# Fitting an antibody to a surface of rings and charges

How can an antibody cover aromatic and aliphatic side chains when charged ones lie among them? Burying nonpolar surface is generally favorable, but taking water away from a charge is costly unless a partner replaces it. This site, on a barstar (barnase inhibitor) domain-containing protein from Paenibacillus, poses that problem.

Target: MLSNIKELFGDLDFFSKQVAEADLSTIMFEKYDFSKGYMAIDTIFTKCDQFLNLKEAFAAIFCKELHDMHEWDISTQHSPDDLQWIKAIKEIWIPENYLKFEGIQLEFVDVNNFIKKVEYDLESLNVTKTAANNFFMKITENPEVIRLKKGHVYDKFFCQNNDYYFIYEWGIYA

Starting antibody Fv: VH: QVQLQESGPGLVKPSQTLSLTCSFSGFSSSSRRQLIGWIRQPSGKGLEWLAHIINPDDIDYNPSLKSRLTISKDTSKNQVSLKITSVTAADTAVYFCARGSIGDSPRFDWGQGTLVTVSS VL: DIQMTQSTSSLSASVGDRVTITCRASQDINRVVSWYQQKPGKAVKLLIYYADYLASGVPSRFSGSGSGTDYTLTISSLQQEDFATYFCLQVLEIPETFGQGTKLEIK

The two are predicted to dock like this:
């Protein structure tokens, strides 16, 4: 898992093309988002069997993230061979989301520490395990966990278990 | 560098609707969620949070003012607008917009403020 | 609603002094508090977030501390440019609420 993600960030031409080629109309995503005040948990899940490999899945999740940003109406405007769009992904969106400031960390995380963090974050939002049962069941099924970025009030993880690729993003608006 | 600029009418008559616009540039998209908020400060008084919109479309209003407030976003213009209906002299204040982000280097930037006076 | 109280409305100090400004929440806010600096004619500036983390570009003479209901902003050696109004903001719950502000004046 970690080596494949490192290879994506080592080849931004390939990575940006993979993001542009993702067809969001054919890919199923599940989202479990929680918030209280300025604290938020954002997740995106997608089943492993929709992809040939992890690199496709990671790029598709990033495409979904870009689509959820208002300034990019991705679902209606772009095709895989749109050179201006591919250039924007490579030169703007990958850098802005991963490379600026502290940069990308790319480190393995102990599963028990990840689960403890998720439990703590849910408790901080007053979300009970019962209310988040489906979400909690998905994240605890023996995932391999990589931290993508860390800040003092920010953490973003990419994870894989037998059934899903997913991201877990926690933060506080400062 | 992030910059925010408030724009408003300066003077509004009582019972009218106050409309404010926050224009912003240098906007970073390092996270799916960004917060644009409105805060006001009456002369010689404290700061009061009015509303925020979190990208994409999560909106919260101050419950004490909710019936009079409307926040909206125009992404094609990089603008967030606030409307306050049925204004009175109590709505005279400097109005600020602010932009917050989530990330490994979080930011919360404020505009310079715009004075709005409610007077007949 | 969570009330934020800055009991001191103004404070006189000299350059070089150690200054402490306090903020009390009406309930536990789990460190979800920020400190801001306001000067006439300038944009409000974030100093401290999550009780004790220094915002980017803020001088190291500023520090924050606290937990539960009691929070403090400290300026270790006051500089001429630090004369301003300081306020806390809780962002744990809606409505977001500010302290009343503490004006730091030259003695």
């Amino acid at each position: 898992m970690l080596s494949n993600i490192k290879e994506l960030f080592g080849d931004l031409d390939f990575f940006s093309k993979q993001v542009a080629e993702a067809d969001l109309s054919t890919i199923m995503f599940e989202k479990y988002d929680f918030s209280k005040g300025y604290m938020a948990i954002d997740t995106i899940f997608t089943k492993c069997d929709q992809f040939l490999n992890l690199k496709e899945a990671f790029a598709a999740i990033f495409c979904k993230e870009l689509h959820d940003m208002h300034e990019w109406d991705i679902s209606t405007q772009h095709s895989p061979d749109d050179l201006q769009w591919i250039k924007a992904i490579k030169e703007i969106w990958i850098p802005e989301n991963y490379l600026k400031f502290e940069g990308i960390q790319l480190e393995f995380v102990d599963v028990n520490n990840f689960i403890k963090k998720v439990e703590y974050d849910l408790e901080s939002l007053n979300v009970t395990k019962t209310a988040a049962n489906n979400f909690f069941m998905k994240i605890t099924e023996n995932p391999e966990v990589i931290r993508l970025k860390k800040g003092h009030v920010y953490d973003k993880f990419f994870c894989q278990n037998n059934d899903y690729y997913f991201i877990y993003e926690w933060g506080i608006y400062a | 560098q992030v910059q925010l600029q408030e724009s408003g009418p300066g003077l509004v008559k009582p019972s009218q609707t106050l409309s404010l616009t926050c224009s912003f540039s240098g906007f970073s998209s390092s996270s799916r969620r960004q917060l644009i908020g409105w805060i006001r400060q009456p002369s010689g008084k404290g700061l009061e949070w009015l509303a925020h919109i979190i990208n994409p479309d999560d909106i919260d209003y101050n419950p004490s003012l909710k019936s009079r407030l409307t926040i909206s976003k125009d992404t094609s213009k990089n603008q967030v607008s606030l409307k306050i209906t049925s204004v009175t002299a109590a709505d005279t204040a400097v109005y600020f917009c602010a932009r917050g982000s989530i990330g490994d280097s979080p930011r919360f930037d404020w505009g310079q403020g715009t004075l709005v006076t409610v007077s007949s | 609603d969570i009330q934020m109280t800055q009991s001191t409305s103004s404070l006189s100090a000299s350059v070089g002094d150690r200054v402490t400004i306090t903020c009390r929440a009406s309930q536990d806010i789990n460190r979800v508090v920020s400190w801001y600096q306001q000067k006439p004619g300038k944009a409000v500036k974030l100093l401290i977030y999550y009780a004790d983390y220094l915002a980017s570009g803020v001088p190291s003479r500023f520090s924050g501390s606290g937990s539960g209901t009691d929070y403090t902003l400290t300026i270790s050696s006051l500089q001429q440019e630090d004369f301003a109004t300081y306020f806390c903001l809780q962002v744990l719950e809606i409505p977001e609420t500010f302290g009343q502000g503490t004006k730091l004046e030259i003695k």

Every structure and outcome here is a computed view of the interface, not a laboratory finding. Binder residues are marked VH or VL, and unmarked residues are the target's. Numbering runs sequentially along each chain. Each step swaps residues in the best design so far, the parent.

## The heavy-chain loops

How does VH S29L/D104E, with swaps in CDR-H1 and CDR-H3, compare with the starting design?

Result: It is predicted to bind more weakly, so the start remains the parent. VH Glu104 keeps the aspartate's salt bridge to Lys149 but loses the packing against it. VH Leu29 finds no steady partner, whereas serine grazed Trp93 and Glu96. The pose shifts, and neither swap can be blamed alone.

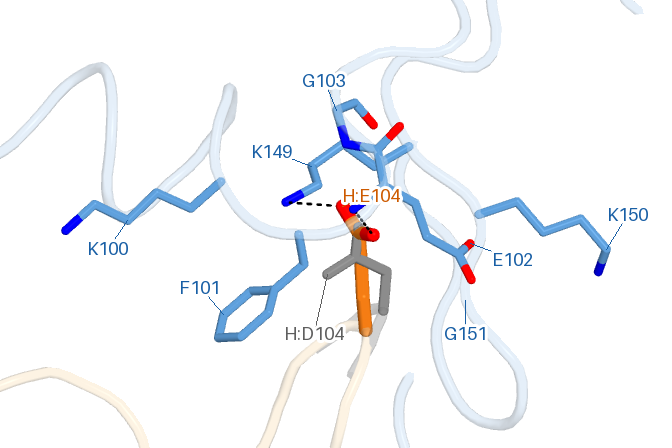
VH D104E near Phe101 and Lys149, with the old side chain gray, the new one orange and target residues blue. Only one of the repeated predictions is pictured each time, with dashes for its possible hydrogen bonds; only those that persist from model to model count as bonds in the text.

Does VH I102F/D104P, both in CDR-H3, improve binding?

Result: Yes, predicted binding goes up, and this becomes the parent. VH Ile102 lay against Gly171, Ile172 and Tyr173; phenylalanine gives up Ile172 but also reaches Ala40, Glu169 and Trp170. VH Pro104 sacrifices the salt bridge, stays against Lys149 and adds Tyr154. Broader packing plausibly outweighs the lost charge pair, though the two swaps share the credit.

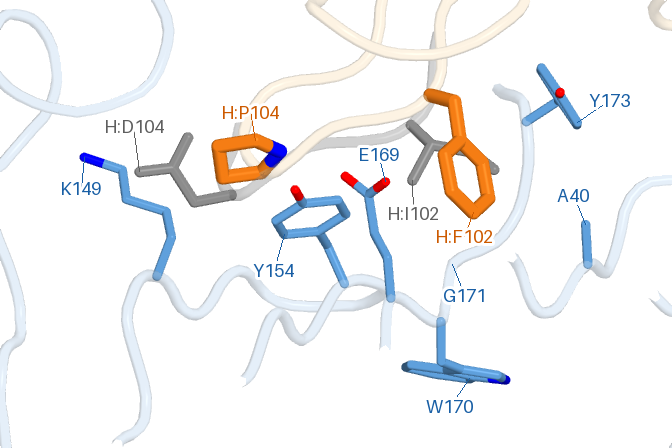
VH I102F/D104P among Ala40, Lys149, Tyr154, Glu169 and Tyr173.

What is the effect of VH S31W in CDR-H1?

Result: Neutral, by prediction, and the parent stays. Serine only brushed Met69 and Asn97, while tryptophan settles among Phe62, Glu65, Leu66, Met69 and Trp93 and hydrogen-bonds to Asn97. Nearby VH residues lose contacts with Trp72, Asp73 and Trp93, which may cancel the gain.

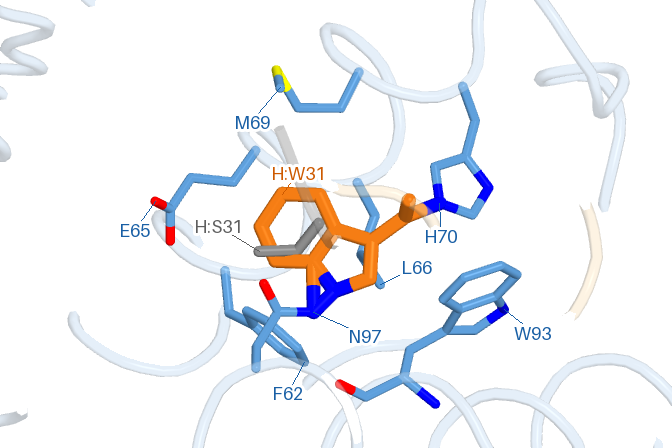
VH S31W near Phe62, Met69, Trp93 and Asn97, with the old binder overlaid on the new pose.

How does binding change with VH F27W/S29L in CDR-H1 plus VL Y50L in CDR-L2?

Result: The variant is modelled to bind more weakly and is dropped. VH Phe27 rested against Ser75, Ala88, Ile92 and Trp93, and VH Ser29 engaged Glu96 and Asn97. In the shifted pose, neither replacement holds a contact. VL Leu50 keeps Val153 but trades Ile172 for His152. Either chain could account for the decline.

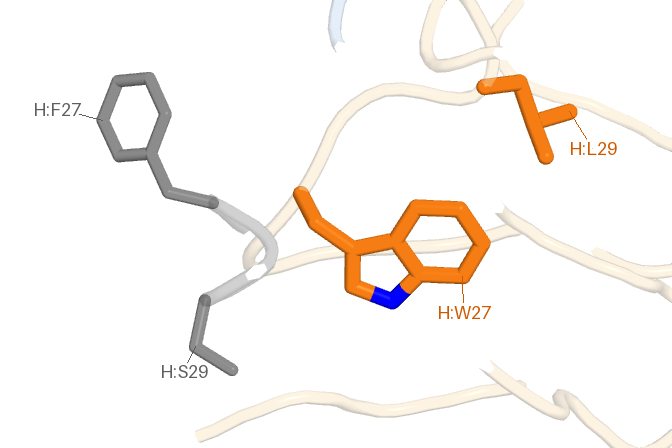
VH F27W/S29L, with the old binder overlaid on the new pose and no target residue close enough to draw.

Is binding any better with VH F27P/S30P/S101R, spanning CDR-H1 and CDR-H3?

Result: No, predicted binding stays about the same, and the parent is kept. The pose moves, neither proline holds the target, and VH Arg101 only skims it, as serine did. The packing of VH Phe27 disappears without a net penalty, suggesting that it is dispensable.

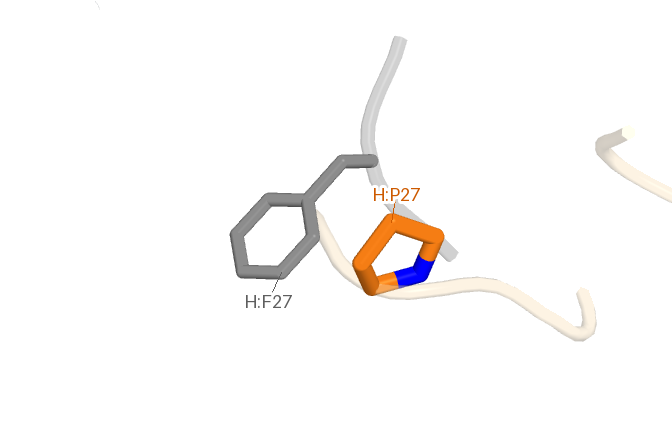
VH F27P, with the old binder overlaid on the new pose and no target residue within drawing range.

What effect does VH R33W/R99T, again in CDR-H1 and CDR-H3, have?

Result: Strongly negative in the prediction, so both swaps are discarded. VH Arg33 formed a salt bridge with Asp42, and VH Arg99 another with Asp73. Tryptophan now leans on Tyr173, and threonine has no lasting contact. Depriving these carboxylates of their partners is a likely cause, although the arginines are not tested separately.

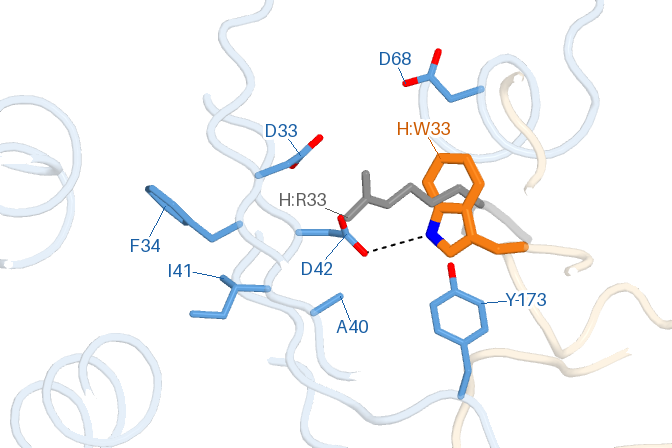
VH R33W near Phe34, Asp42, Asp68 and Tyr173.

How does VH S30N/R107N, in the same two loops, compare with the parent?

Result: It is expected to bind much as the parent does and is not adopted. Before and after, VH position 30 grazes Met69 and Asn97, and VH position 107 grazes Ala174. Such marginal contacts may leave little to gain or lose.

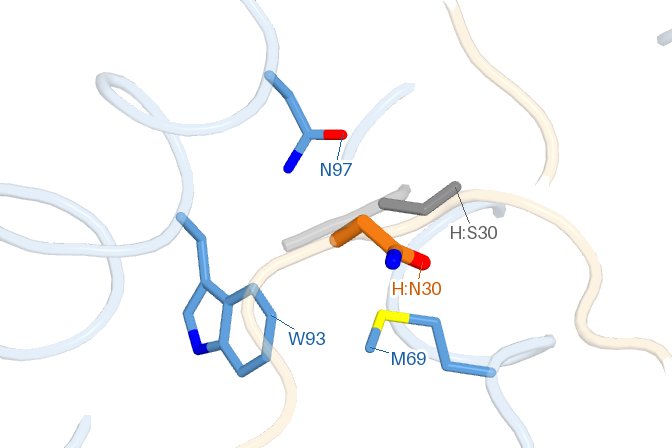
VH S30N beside Met69, Trp93 and Asn97.

## Around the target's Tyr38 and Tyr173

Does VH L35Y in CDR-H1 strengthen binding?

Result: No, predicted binding is far worse, and leucine stays. Both side chains touch Tyr38 and Tyr173. With tyrosine, however, Tyr38 loses its packing with VH Phe108 and its backbone hydrogen bond to VL Val91, while gaining a hydrogen bond from VH His52. The larger ring seems to disturb a fit that both chains share.

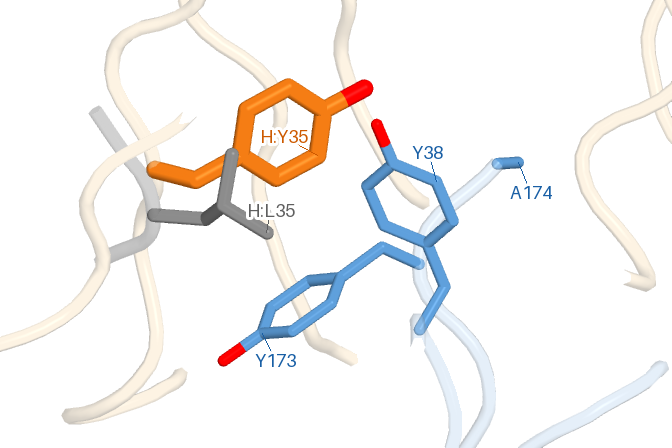
VH L35Y with Tyr38, Tyr173 and Ala174.

What does VH I54R in CDR-H2 do to binding?

Result: Neutral, as computed, so the parent stands. Arginine lies against Tyr173 as isoleucine did. Its long hydrocarbon stem may supply similar packing despite the charged tip.

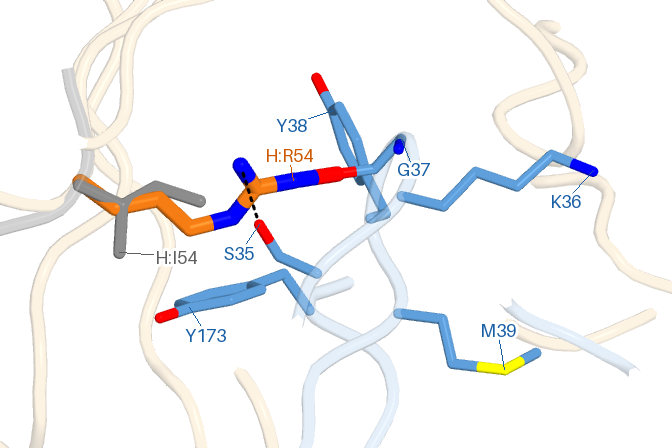
VH I54R near Lys36, Tyr38 and Tyr173.

How does VH G103T/F108I, within CDR-H3, fare against the parent?

Result: It is predicted to bind more weakly and is set aside. VH position 103 remains at the fringe of Tyr154. VH Ile108 keeps Ala174 but loses the ring's contact with Tyr38, and the pose shifts. That loss is a plausible cause, though replacing glycine could also strain the loop.

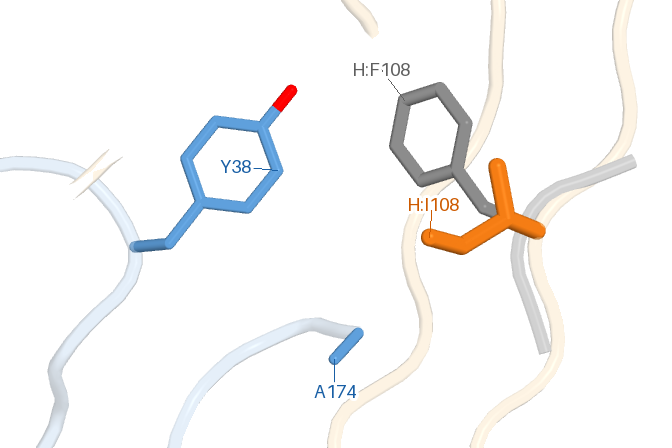
VH F108I beside Tyr38 and Ala174.

Does VH S105N/R107D in CDR-H3, together with VL V91T in CDR-L3, help?

Result: Yes, modelled binding rises, and all three swaps pass into the new parent. Each keeps its predecessor's contacts: VH Asn105 meets Phe101, VH Asp107 brushes Ala174, and VL Thr91 holds Tyr38 through packing and a backbone hydrogen bond. The contacts do not explain this gain.

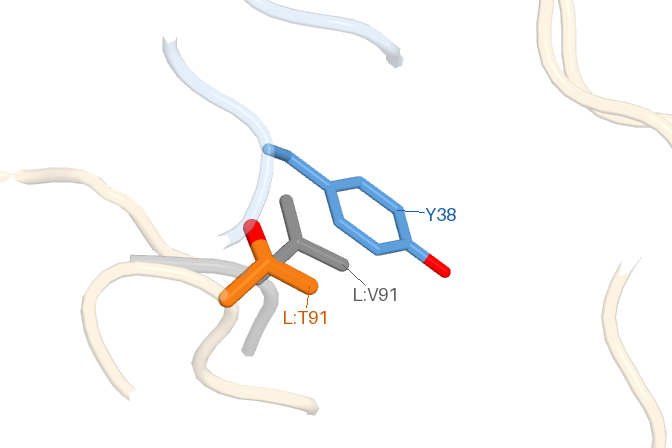
VL V91T beside Tyr38.

## The light-chain loops and the surrounding surface

What is the effect of VL L92Y in CDR-L3?

Result: Positive, by prediction, and the swap is carried forward. Leucine scarcely reached Lys36 and Gly37, whereas tyrosine lies against Lys36 and hydrogen-bonds to it. Tyrosine probably suits this lysine by offering both a ring for its hydrocarbon stem and a polar hydroxyl.

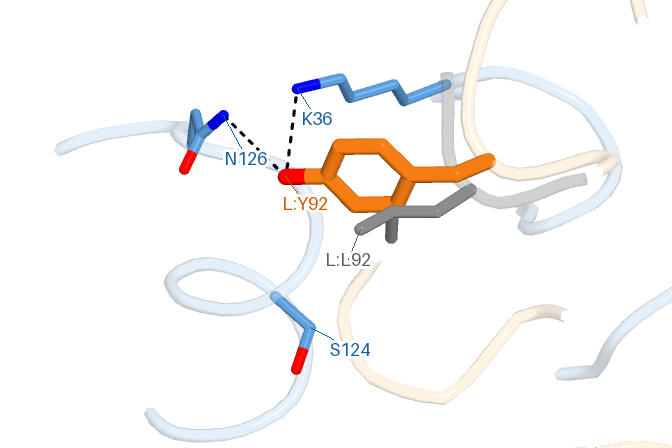
VL L92Y with Lys36, Ser124 and Asn126.

How does VH S29L/P56N, in CDR-H1 and CDR-H2, compare with this parent?

Result: Its computed binding is about the same, and it is not kept. VH Leu29 loses serine's faint touch on Glu96. VH Asn56 turns a glancing contact with Glu71 into a backbone hydrogen bond, which may merely replace one with water.

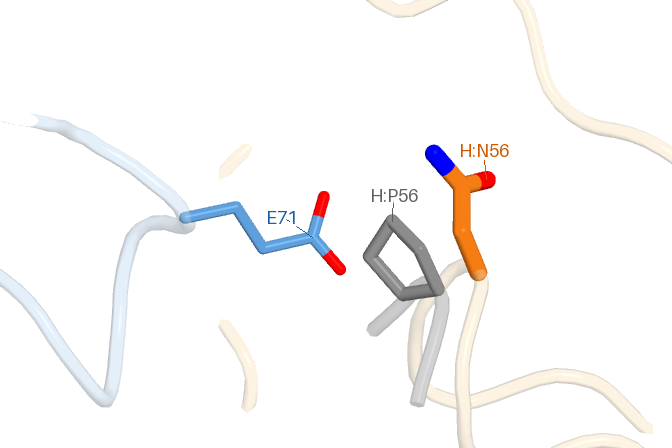
VH P56N beside Glu71.

Does VL V32F in CDR-L1 make binding tighter?

Result: No, predicted binding holds level, so valine stays. Phenylalanine presses against Met39 and Ile172, which valine hardly reached. Meanwhile, Lys36 gains a salt bridge to VL Glu93 and loses its hydrogen bond to VL Tyr92. These changes may offset one another.

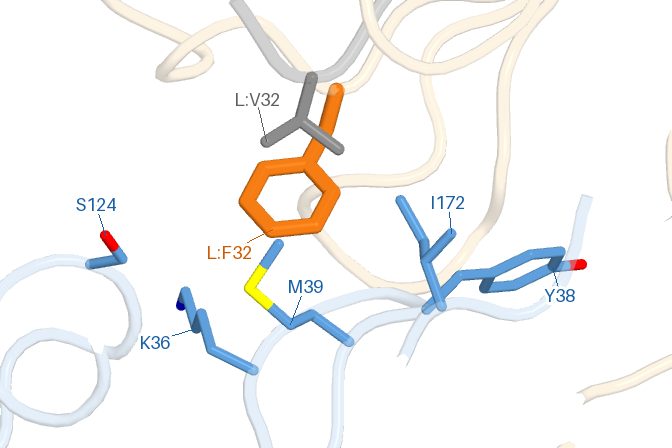
VL V32F near Lys36, Met39 and Ile172.

What is the net effect of VH L35I in CDR-H1 with VL N30R in CDR-L1?

Result: Neutral in the prediction, leaving the parent in place. VH Ile35 preserves leucine's contacts with Tyr38 and Tyr173, consistent with a space sized for an aliphatic side chain. VL Arg30 packs against and hydrogen-bonds to Ser124, which asparagine only skimmed, but VL Tyr92 loses its hydrogen bond to Lys36.

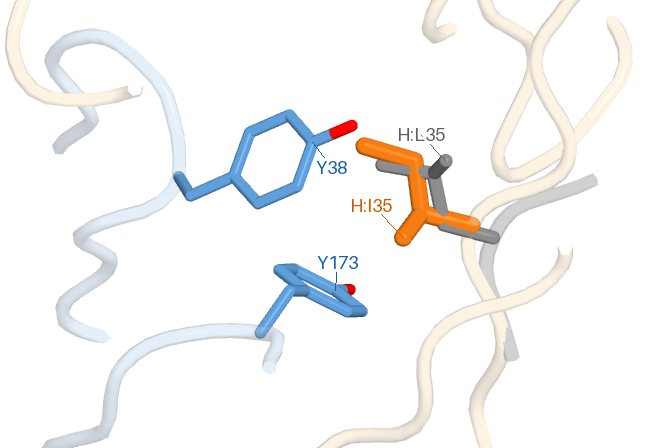
VH L35I with Tyr38 and Tyr173.

## The interface as a whole

The best design combines VH I102F/D104P/S105N/R107D with VL V91T/L92Y. It is predicted to bind far better than the start, with a confidently modelled interface.

Final design: VH: QVQLQESGPGLVKPSQTLSLTCSFSGFSSSSRRQLIGWIRQPSGKGLEWLAHIINPDDIDYNPSLKSRLTISKDTSKNQVSLKITSVTAADTAVYFCARGSFGPNPDFDWGQGTLVTVSS VL: DIQMTQSTSSLSASVGDRVTITCRASQDINRVVSWYQQKPGKAVKLLIYYADYLASGVPSRFSGSGSGTDYTLTISSLQQEDFATYFCLQTYEIPETFGQGTKLEIK

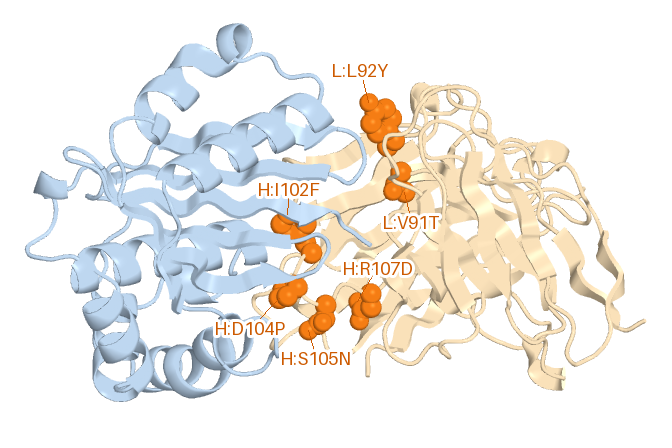
The whole final complex, with the target pale blue, the binder pale orange and side chains that differ from the start as orange spheres.

What, then, does this target want? The predictions favor close packing around Tyr38 and Tyr173: leucine or isoleucine at VH 35, and phenylalanine at VH 108 and VH 102, the latter paired with proline at VH 104. VH 54 accepts isoleucine or arginine against Tyr173. Polar partners complete the fit, with VH Arg33 at Asp42, VL Tyr92 at Lys36, and both VL Glu96 and the backbone of VL Thr91 hydrogen-bonding to Tyr38. VH Asn105, VH Asp107 and VL Thr91 are favored as a set.

The predictions argue most strongly against tyrosine at VH 35 and against removing VH Arg33 and VH Arg99 together. They also give no reward for bulk alone: large rings at VH 31 or VL 32 add contacts without improving expected binding.